Client: The target is a RelE/ParE family toxin from a type II toxin-antitoxin system of Pseudomonadaceae.

Target sequence: MSKSIRLRPEVEAELEAAIDWYEACAPGLGSDFIRAVEASLASIERNPEYYQIVFDTARRALLRRFPYALIYSIEPDAIVIVACLHTRQNPDRWQQRVE

Starting nanobody sequence: QVQLQESGGGLVQAGDSLRLSCAASGRDISKSVVGWFRQAPGKEREFVAASGYFSLYTDSVKGRFTISRNNAKNTVYLQMNSLKPEDTAVYYCVATTDGGTYVDVLAEENVYWGQGTQVTVSS

Co-folded model of the target and the binder:
Amino acid sequence: MSKSIRLRPEVEAELEAAIDWYEACAPGLGSDFIRAVEASLASIERNPEYYQIVFDTARRALLRRFPYALIYSIEPDAIVIVACLHTRQNPDRWQQRVE
Amino acid sequence: QVQLQESGGGLVQAGDSLRLSCAASGRDISKSVVGWFRQAPGKEREFVAASGYFSLYTDSVKGRFTISRNNAKNTVYLQMNSLKPEDTAVYYCVATTDGGTYVDVLAEENVYWGQGTQVTVSS
């Protein structure tokens, strides 16, 4: 029994910004970032309770090769991705989305 | 065998909107990355949009085009708003196999292609 992944609108903007930034740093780096995000989303979908809770009900999955994390919560009908932010960013930027 | 059939193209005026559809058959695309490319006369085919867990867009269409899908109808859409003459092109639908990735789409590898639908935007 697997739940589907849903992204909050803020996350799509965060992903786009990071992808664009990495591609500007070097050709193909944006594609590498996309691959890391997809792999982490697939891992979350497959085993949503694998990653530890870091705030309230929110869990954090670190991306391979990139200093970014996906922040998510498990809801009764879906796995909701609430943030994709650089690991050094202030947690206040996403913690209020958990509610 | 996956087959992709585009529809909804046509001739419109600058500023108009148009919605392209891409009906998939032969396989359920719910686990596929799906997308749109376009090729203007005399130019190389270029990426427009893709949808999987999230949506990606080429810079020139951001804010104007929206990719979406209805997995129950096995159909992909491209809503094109505020059309410009430079959007004139043949638009192609693409889909990956199950387990395919955005990188497969962006590299134009291991994807199925539709036949294309013409969009012409007059000034």

Consultant: Every structure and outcome discussed here comes from computation, and none has been measured.

Client: Numbering each chain sequentially, what happens with Y53D in the nanobody's CDR2, together with L106N in CDR3?

Consultant: The predicted effect is strongly negative. In the parent, the best design so far, Tyr53 lies against the target's Ile5, Leu41 and Glu45 and hydrogen-bonds to Glu45, while Leu106 only grazes the target's Ser31 and Ile34. The variant has no reliable binding pose. Aspartate would remove the ring and bring negative charge near Glu45, a plausible cause, though the two changes are not separated.

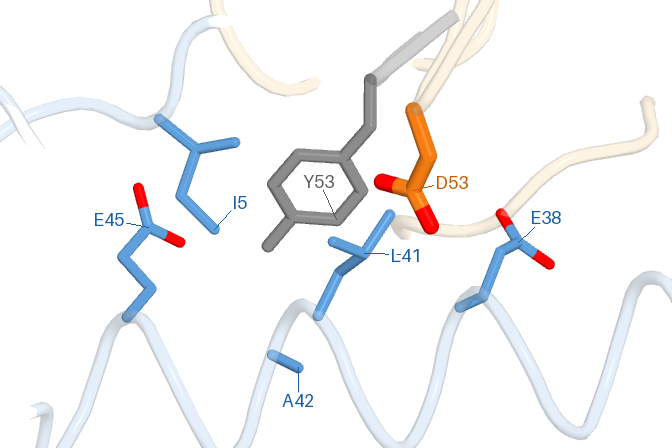
Y53D overlaid on the parent's pose near target Ile5, Leu41 and Glu45, with the old side chain gray, the new one orange and target residues blue. The close-ups each come from a single predicted structure, whose polar contacts are dashed; only those that persist from model to model count as bonds in the text.

Client: What about F54A, also in CDR2?

Consultant: It scores far below the parent. Phe54 rests on a hydrophobic patch formed by the target's Leu7, Leu15, Val37 and Leu41. With alanine, the calculation cannot place the nanobody with confidence. A methyl group covers little of that patch, which suggests the ring serves as an anchor.

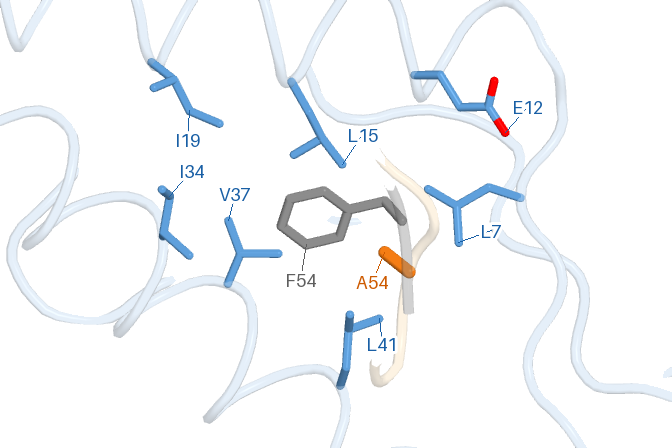
F54A with target Leu7, Leu15, Val37 and Leu41.

Client: And Y53F with S55Y, in the same loop?

Consultant: The pair is predicted to be deleterious. Phe53 keeps tyrosine's packing partners and adds the target's Glu38 and Ala42, but without a hydroxyl it loses the hydrogen bond to Glu45. Tyr55 only brushes the target's Glu12, as serine did, and the binder's Leu56 now presses on target Ile34. The lost bond may outweigh the extra packing, but Tyr55 could also be responsible.

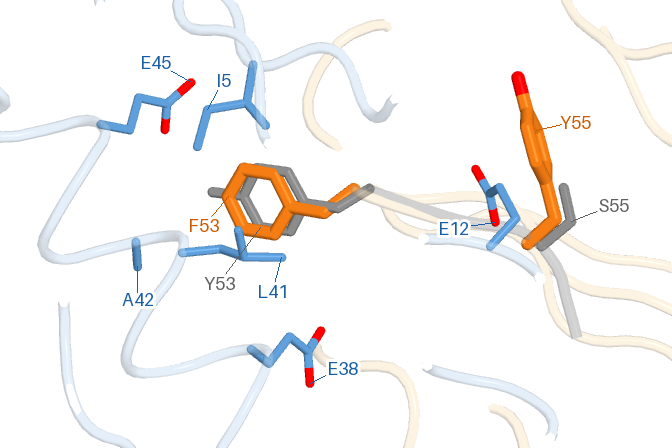
Y53F and S55Y with target Ile5, Glu12, Glu38, Leu41, Ala42 and Glu45.

Client: How does V33A in CDR1 fare?

Consultant: It is disfavored by the calculation. Val33 makes only glancing contact with the target's Glu38, and alanine makes no consistent contact, although the binder's Thr101 gains a hydrogen bond to Glu38. These contacts do not explain the loss well. Valine may help support the nanobody's own loops.

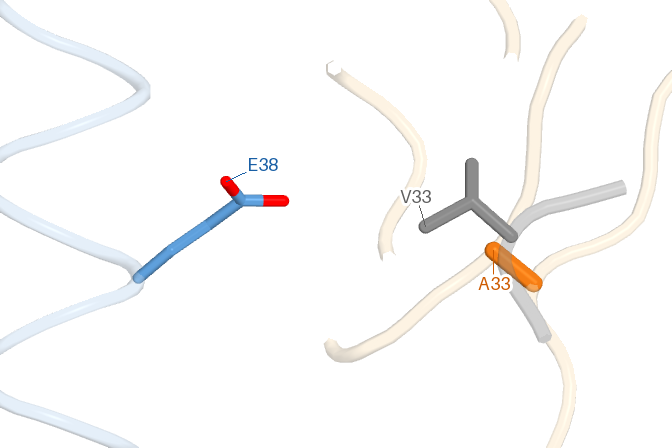
V33A with target Glu38.

Client: What do Y53L and L56M do together in CDR2?

Consultant: They give a large predicted loss. No dependable pose remains to replace the one in which Tyr53 meets the target's Ile5, Leu41 and Glu45, and Leu56 skims its Ile19 and Ile34. Leucine is hydrophobic but lacks tyrosine's reach and hydroxyl, which may matter here. Methionine's share of the loss is unknown.

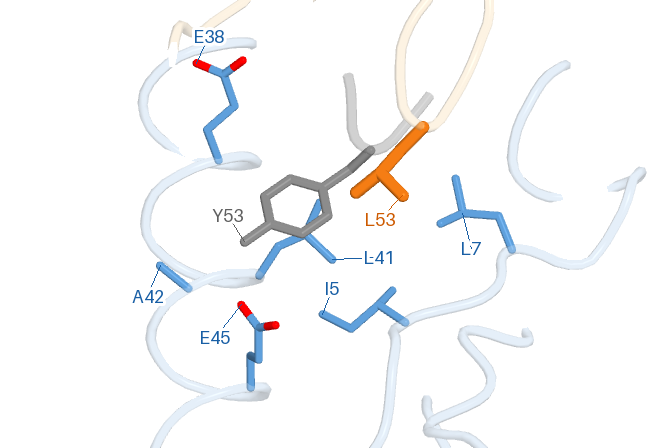
Y53L with target Ile5, Leu41 and Glu45.

Client: Suppose V33T is combined with F54N?

Consultant: That variant scores far below the parent and has no trustworthy pose. Threonine is about the size of Val33, which hardly reaches the target's Glu38. Asparagine would put a small polar amide where Phe54 covers the hydrophobic patch. That looks the likelier problem, although neither change is tested alone.

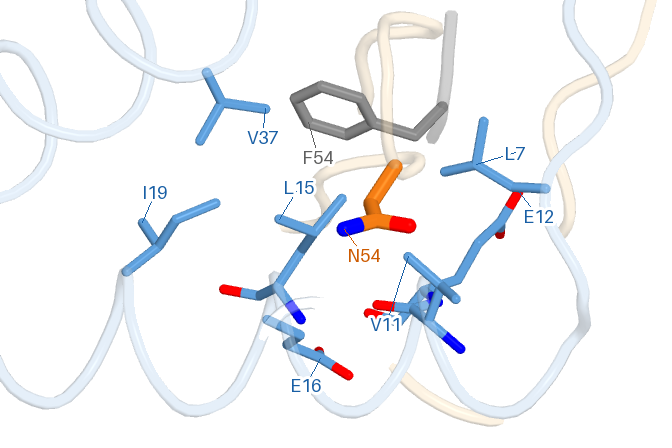
F54N overlaid on the parent's pose near target Leu7, Leu15 and Val37.

Client: What is the result for F54M?

Consultant: It is predicted to be strongly deleterious. Met54 keeps contact with the target's Leu15 and picks up Glu12, but loses Leu7, Val37 and Leu41. Being hydrophobic is apparently not enough: a thin, flexible chain seems unable to span the patch as a broad ring does.

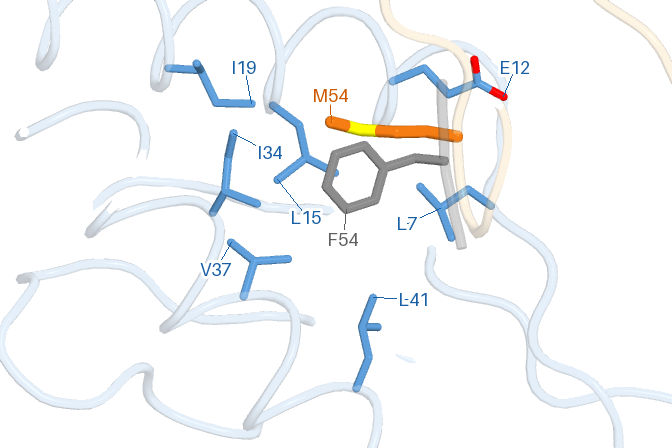
F54M with target Leu7, Glu12, Leu15, Val37 and Leu41.

Client: And F54H?

Consultant: The calculation heavily disfavors it and settles on no convincing pose. Histidine keeps a flat ring, but a smaller one with two polar nitrogens. The target's leucines and valine around Phe54 offer those atoms no side-chain hydrogen bonds, so the site probably needs nonpolar character as well as shape.

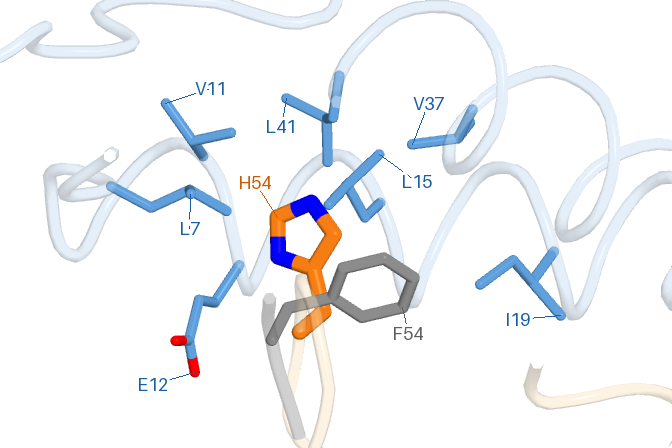
F54H overlaid on the parent's pose near target Leu7, Leu15, Val37 and Leu41.

Client: How about Y53K?

Consultant: The predicted effect is strongly negative. Lysine could in principle pair with the target's Glu45, but no reliable pose forms to show it. I infer that an opposite charge cannot replace the tyrosine ring's packing against the target's Ile5 and Leu41.

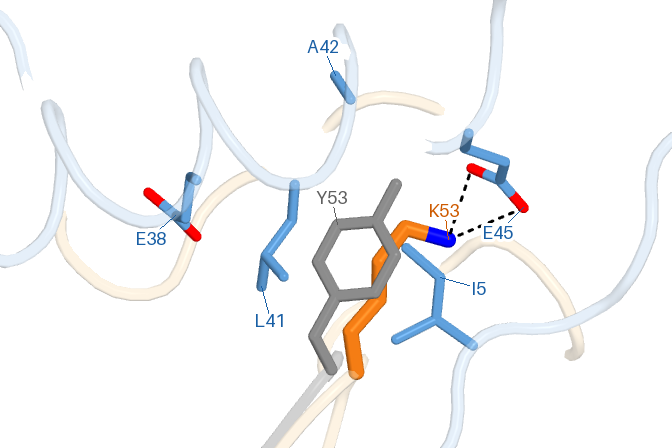
Y53K with target Ile5, Leu41 and Glu45.

Client: What happens when V33A is paired with Y102R in CDR3?

Consultant: This scores below the parent. Tyr102 lies against the target's Ile34 and Glu38, with a backbone hydrogen bond to Glu38. Arginine stays against Glu38 and forms a salt bridge, but gives up that backbone bond and the Ile34 contact. Ala33 again loses touch with the target, while the binder's Phe54 gains target Ile19 and its Val103 gains Ile34. Since V33A is disfavored alone, I can only say that arginine does not rescue it.

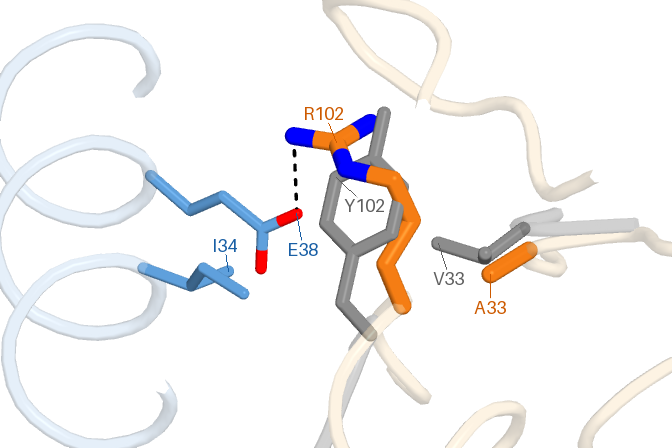
Y102R and V33A with target Ile34 and Glu38.

Client: What about D59G in CDR2 with Y102F?

Consultant: The pair is predicted to be beneficial and becomes the parent. Asp59 sits near the target's Asp20, so glycine, which makes no lasting target contact, presumably relieves repulsion between like charges. Phe102 keeps the packing on Ile34 and Glu38 and the backbone hydrogen bond, none of which requires a hydroxyl. The binder's Leu56 also settles against target Ile34. Either change, or both, could supply the gain.

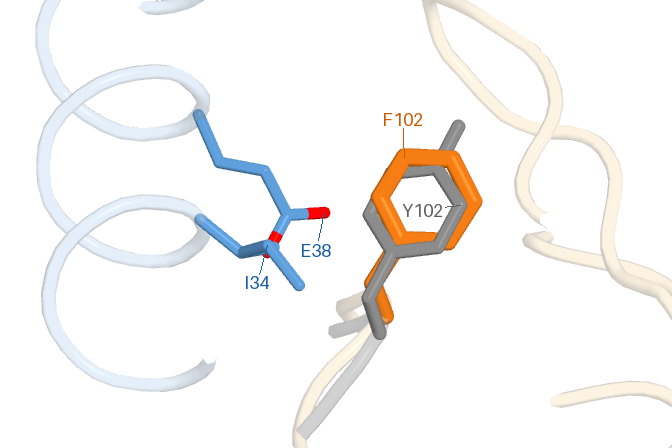
Y102F with target Ile34 and Glu38.

Client: From that parent, what does F102L do?

Consultant: It brings a predicted gain, so Leu102 is carried forward with Gly59. Leucine preserves the contacts with the target's Ile34 and Glu38, including the backbone hydrogen bond, and the neighboring binder residue Val103 now reaches Ile34 too. A compact hydrophobic side chain may let CDR3 fit more closely against this helix.

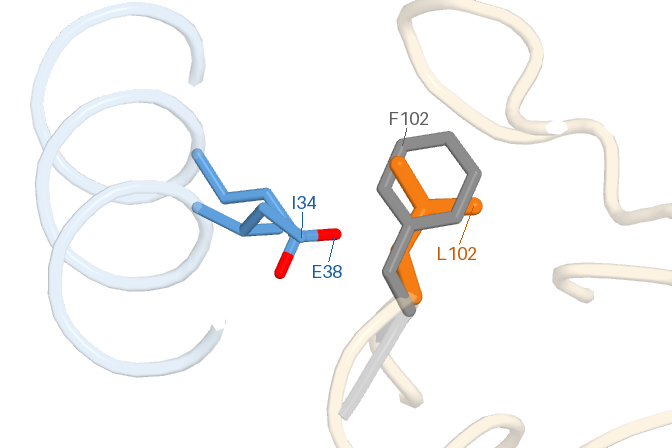
F102L with target Ile34 and Glu38.

Client: And Y53R together with L102F?

Consultant: The variant scores far below the new parent. There, Tyr53 contacts the target's Ile5, Leu41, Ala42 and Glu45. Arginine keeps Leu41 and Ala42 and makes a salt bridge to Glu45, but loses Ile5. Phe102 retains leucine's contacts, while Val103 loses target Ile34. Restoring phenylalanine undoes the previous gain, and arginine probably adds a cost of its own despite the charge pairing.

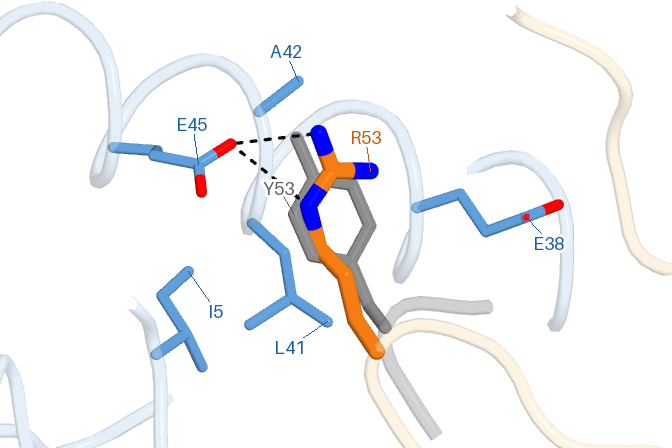
Y53R with target Ile5, Leu41, Ala42 and Glu45.

Client: How do F54K and V103I fare?

Consultant: They are strongly disfavored by the calculation, leaving no credible pose. Isoleucine adds just one carbon to Val103, which rests on the target's Ile34 and Arg35. Lysine would bring a charge into Phe54's hydrophobic patch. I suspect the lysine, given the other replacements at 54, so this says little about isoleucine.

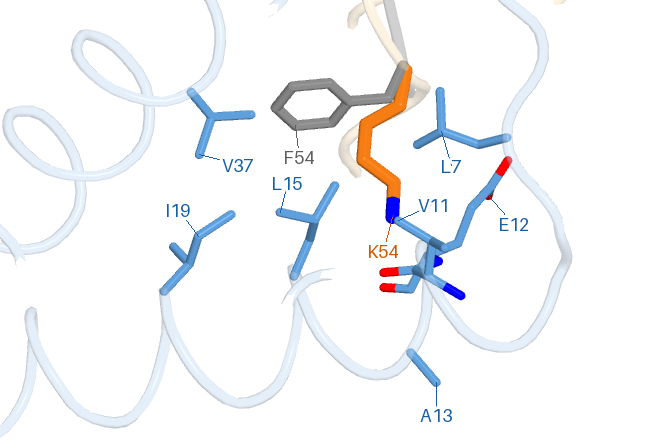
F54K overlaid on the parent's pose near target Leu7, Leu15 and Val37.

Client: What is the effect of L102Y?

Consultant: It is a large predicted loss. Tyrosine makes the same contacts as leucine with the target's Ile34 and Glu38, backbone bond included, but Val103 loses Ile34, as it does beside phenylalanine. A ring at 102 may hinder its neighbor's approach, though that one contact hardly explains the size of the drop.

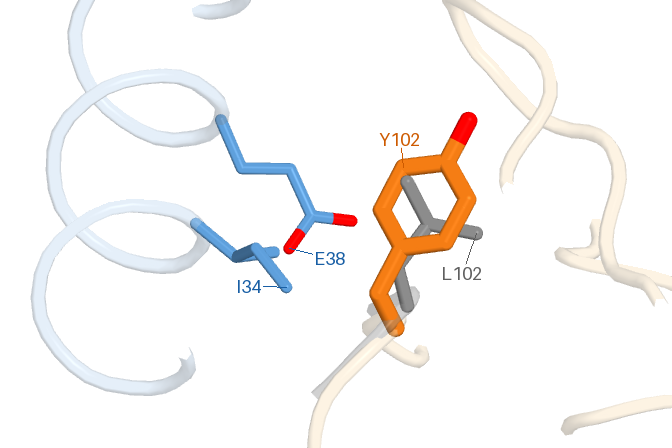
L102Y with target Ile34 and Glu38.

Client: And Y53V with T101M in CDR3?

Consultant: The predicted effect is strongly negative. Val53 touches only the target's Leu41, losing Ile5, Ala42 and Glu45 along with the hydrogen bond, and Phe54 slips off Leu41. Met101 lies against target Glu38 as threonine did, and Val103 gains a backbone hydrogen bond to Glu38. The shrunken CDR2 contact seems the likelier cause, though methionine may contribute.

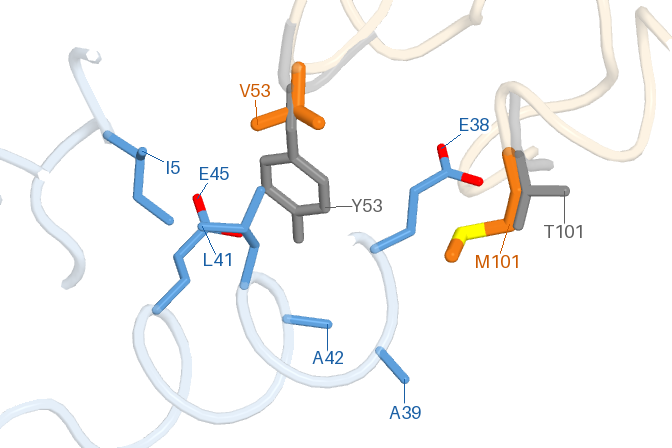
Y53V and T101M with target Ile5, Glu38, Leu41, Ala42 and Glu45.

Client: Which design is best overall?

Consultant: The one carrying D59G and Y102L relative to the start. It scores far above the starting nanobody, and its interface is predicted with confidence.

Final sequence: QVQLQESGGGLVQAGDSLRLSCAASGRDISKSVVGWFRQAPGKEREFVAASGYFSLYTGSVKGRFTISRNNAKNTVYLQMNSLKPEDTAVYYCVATTDGGTLVDVLAEENVYWGQGTQVTVSS

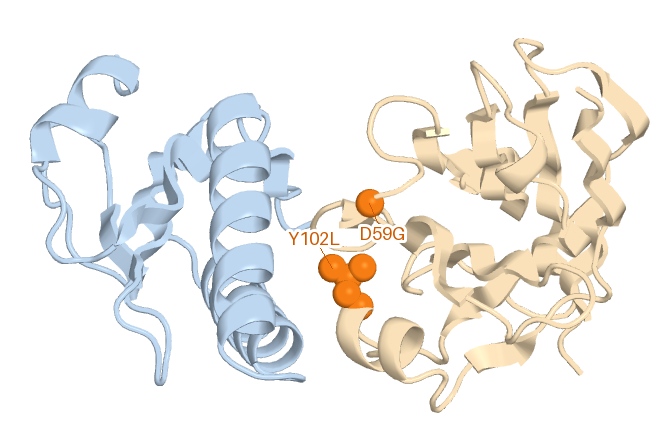
The whole final complex, with the target pale blue, the binder pale orange and side chains that differ from the start as orange spheres.

Client: So what does this target want from a binder?

Consultant: The predictions favor two aromatic anchors in CDR2. Phe54 supplies a broad, nonpolar ring for the target's Leu7, Leu15, Val37 and Leu41. Tyr53 covers the target's Ile5, Leu41 and Ala42 while hydrogen-bonding to Glu45. Every variant replacing either one scores lower, though many also carry a second change.

In CDR3, the calculation prefers leucine to an aromatic ring at 102, against the target's Ile34 and Glu38 and with a backbone hydrogen bond to Glu38. Around it, the binder's Thr101 meets Glu38, Val103 meets Ile34 and Arg35, and Leu56 from CDR2 also covers Ile34. Framework Lys62 forms salt bridges with the target's Glu16 and Asp20, though no variant tests it. An uncharged residue at 59 appears to suit the region near Asp20, but that change is never made alone.

The predictions argue against shrinking Val33, putting small, polar or flexible side chains at 54, and trading the ring at 53 for a charge aimed at Glu45.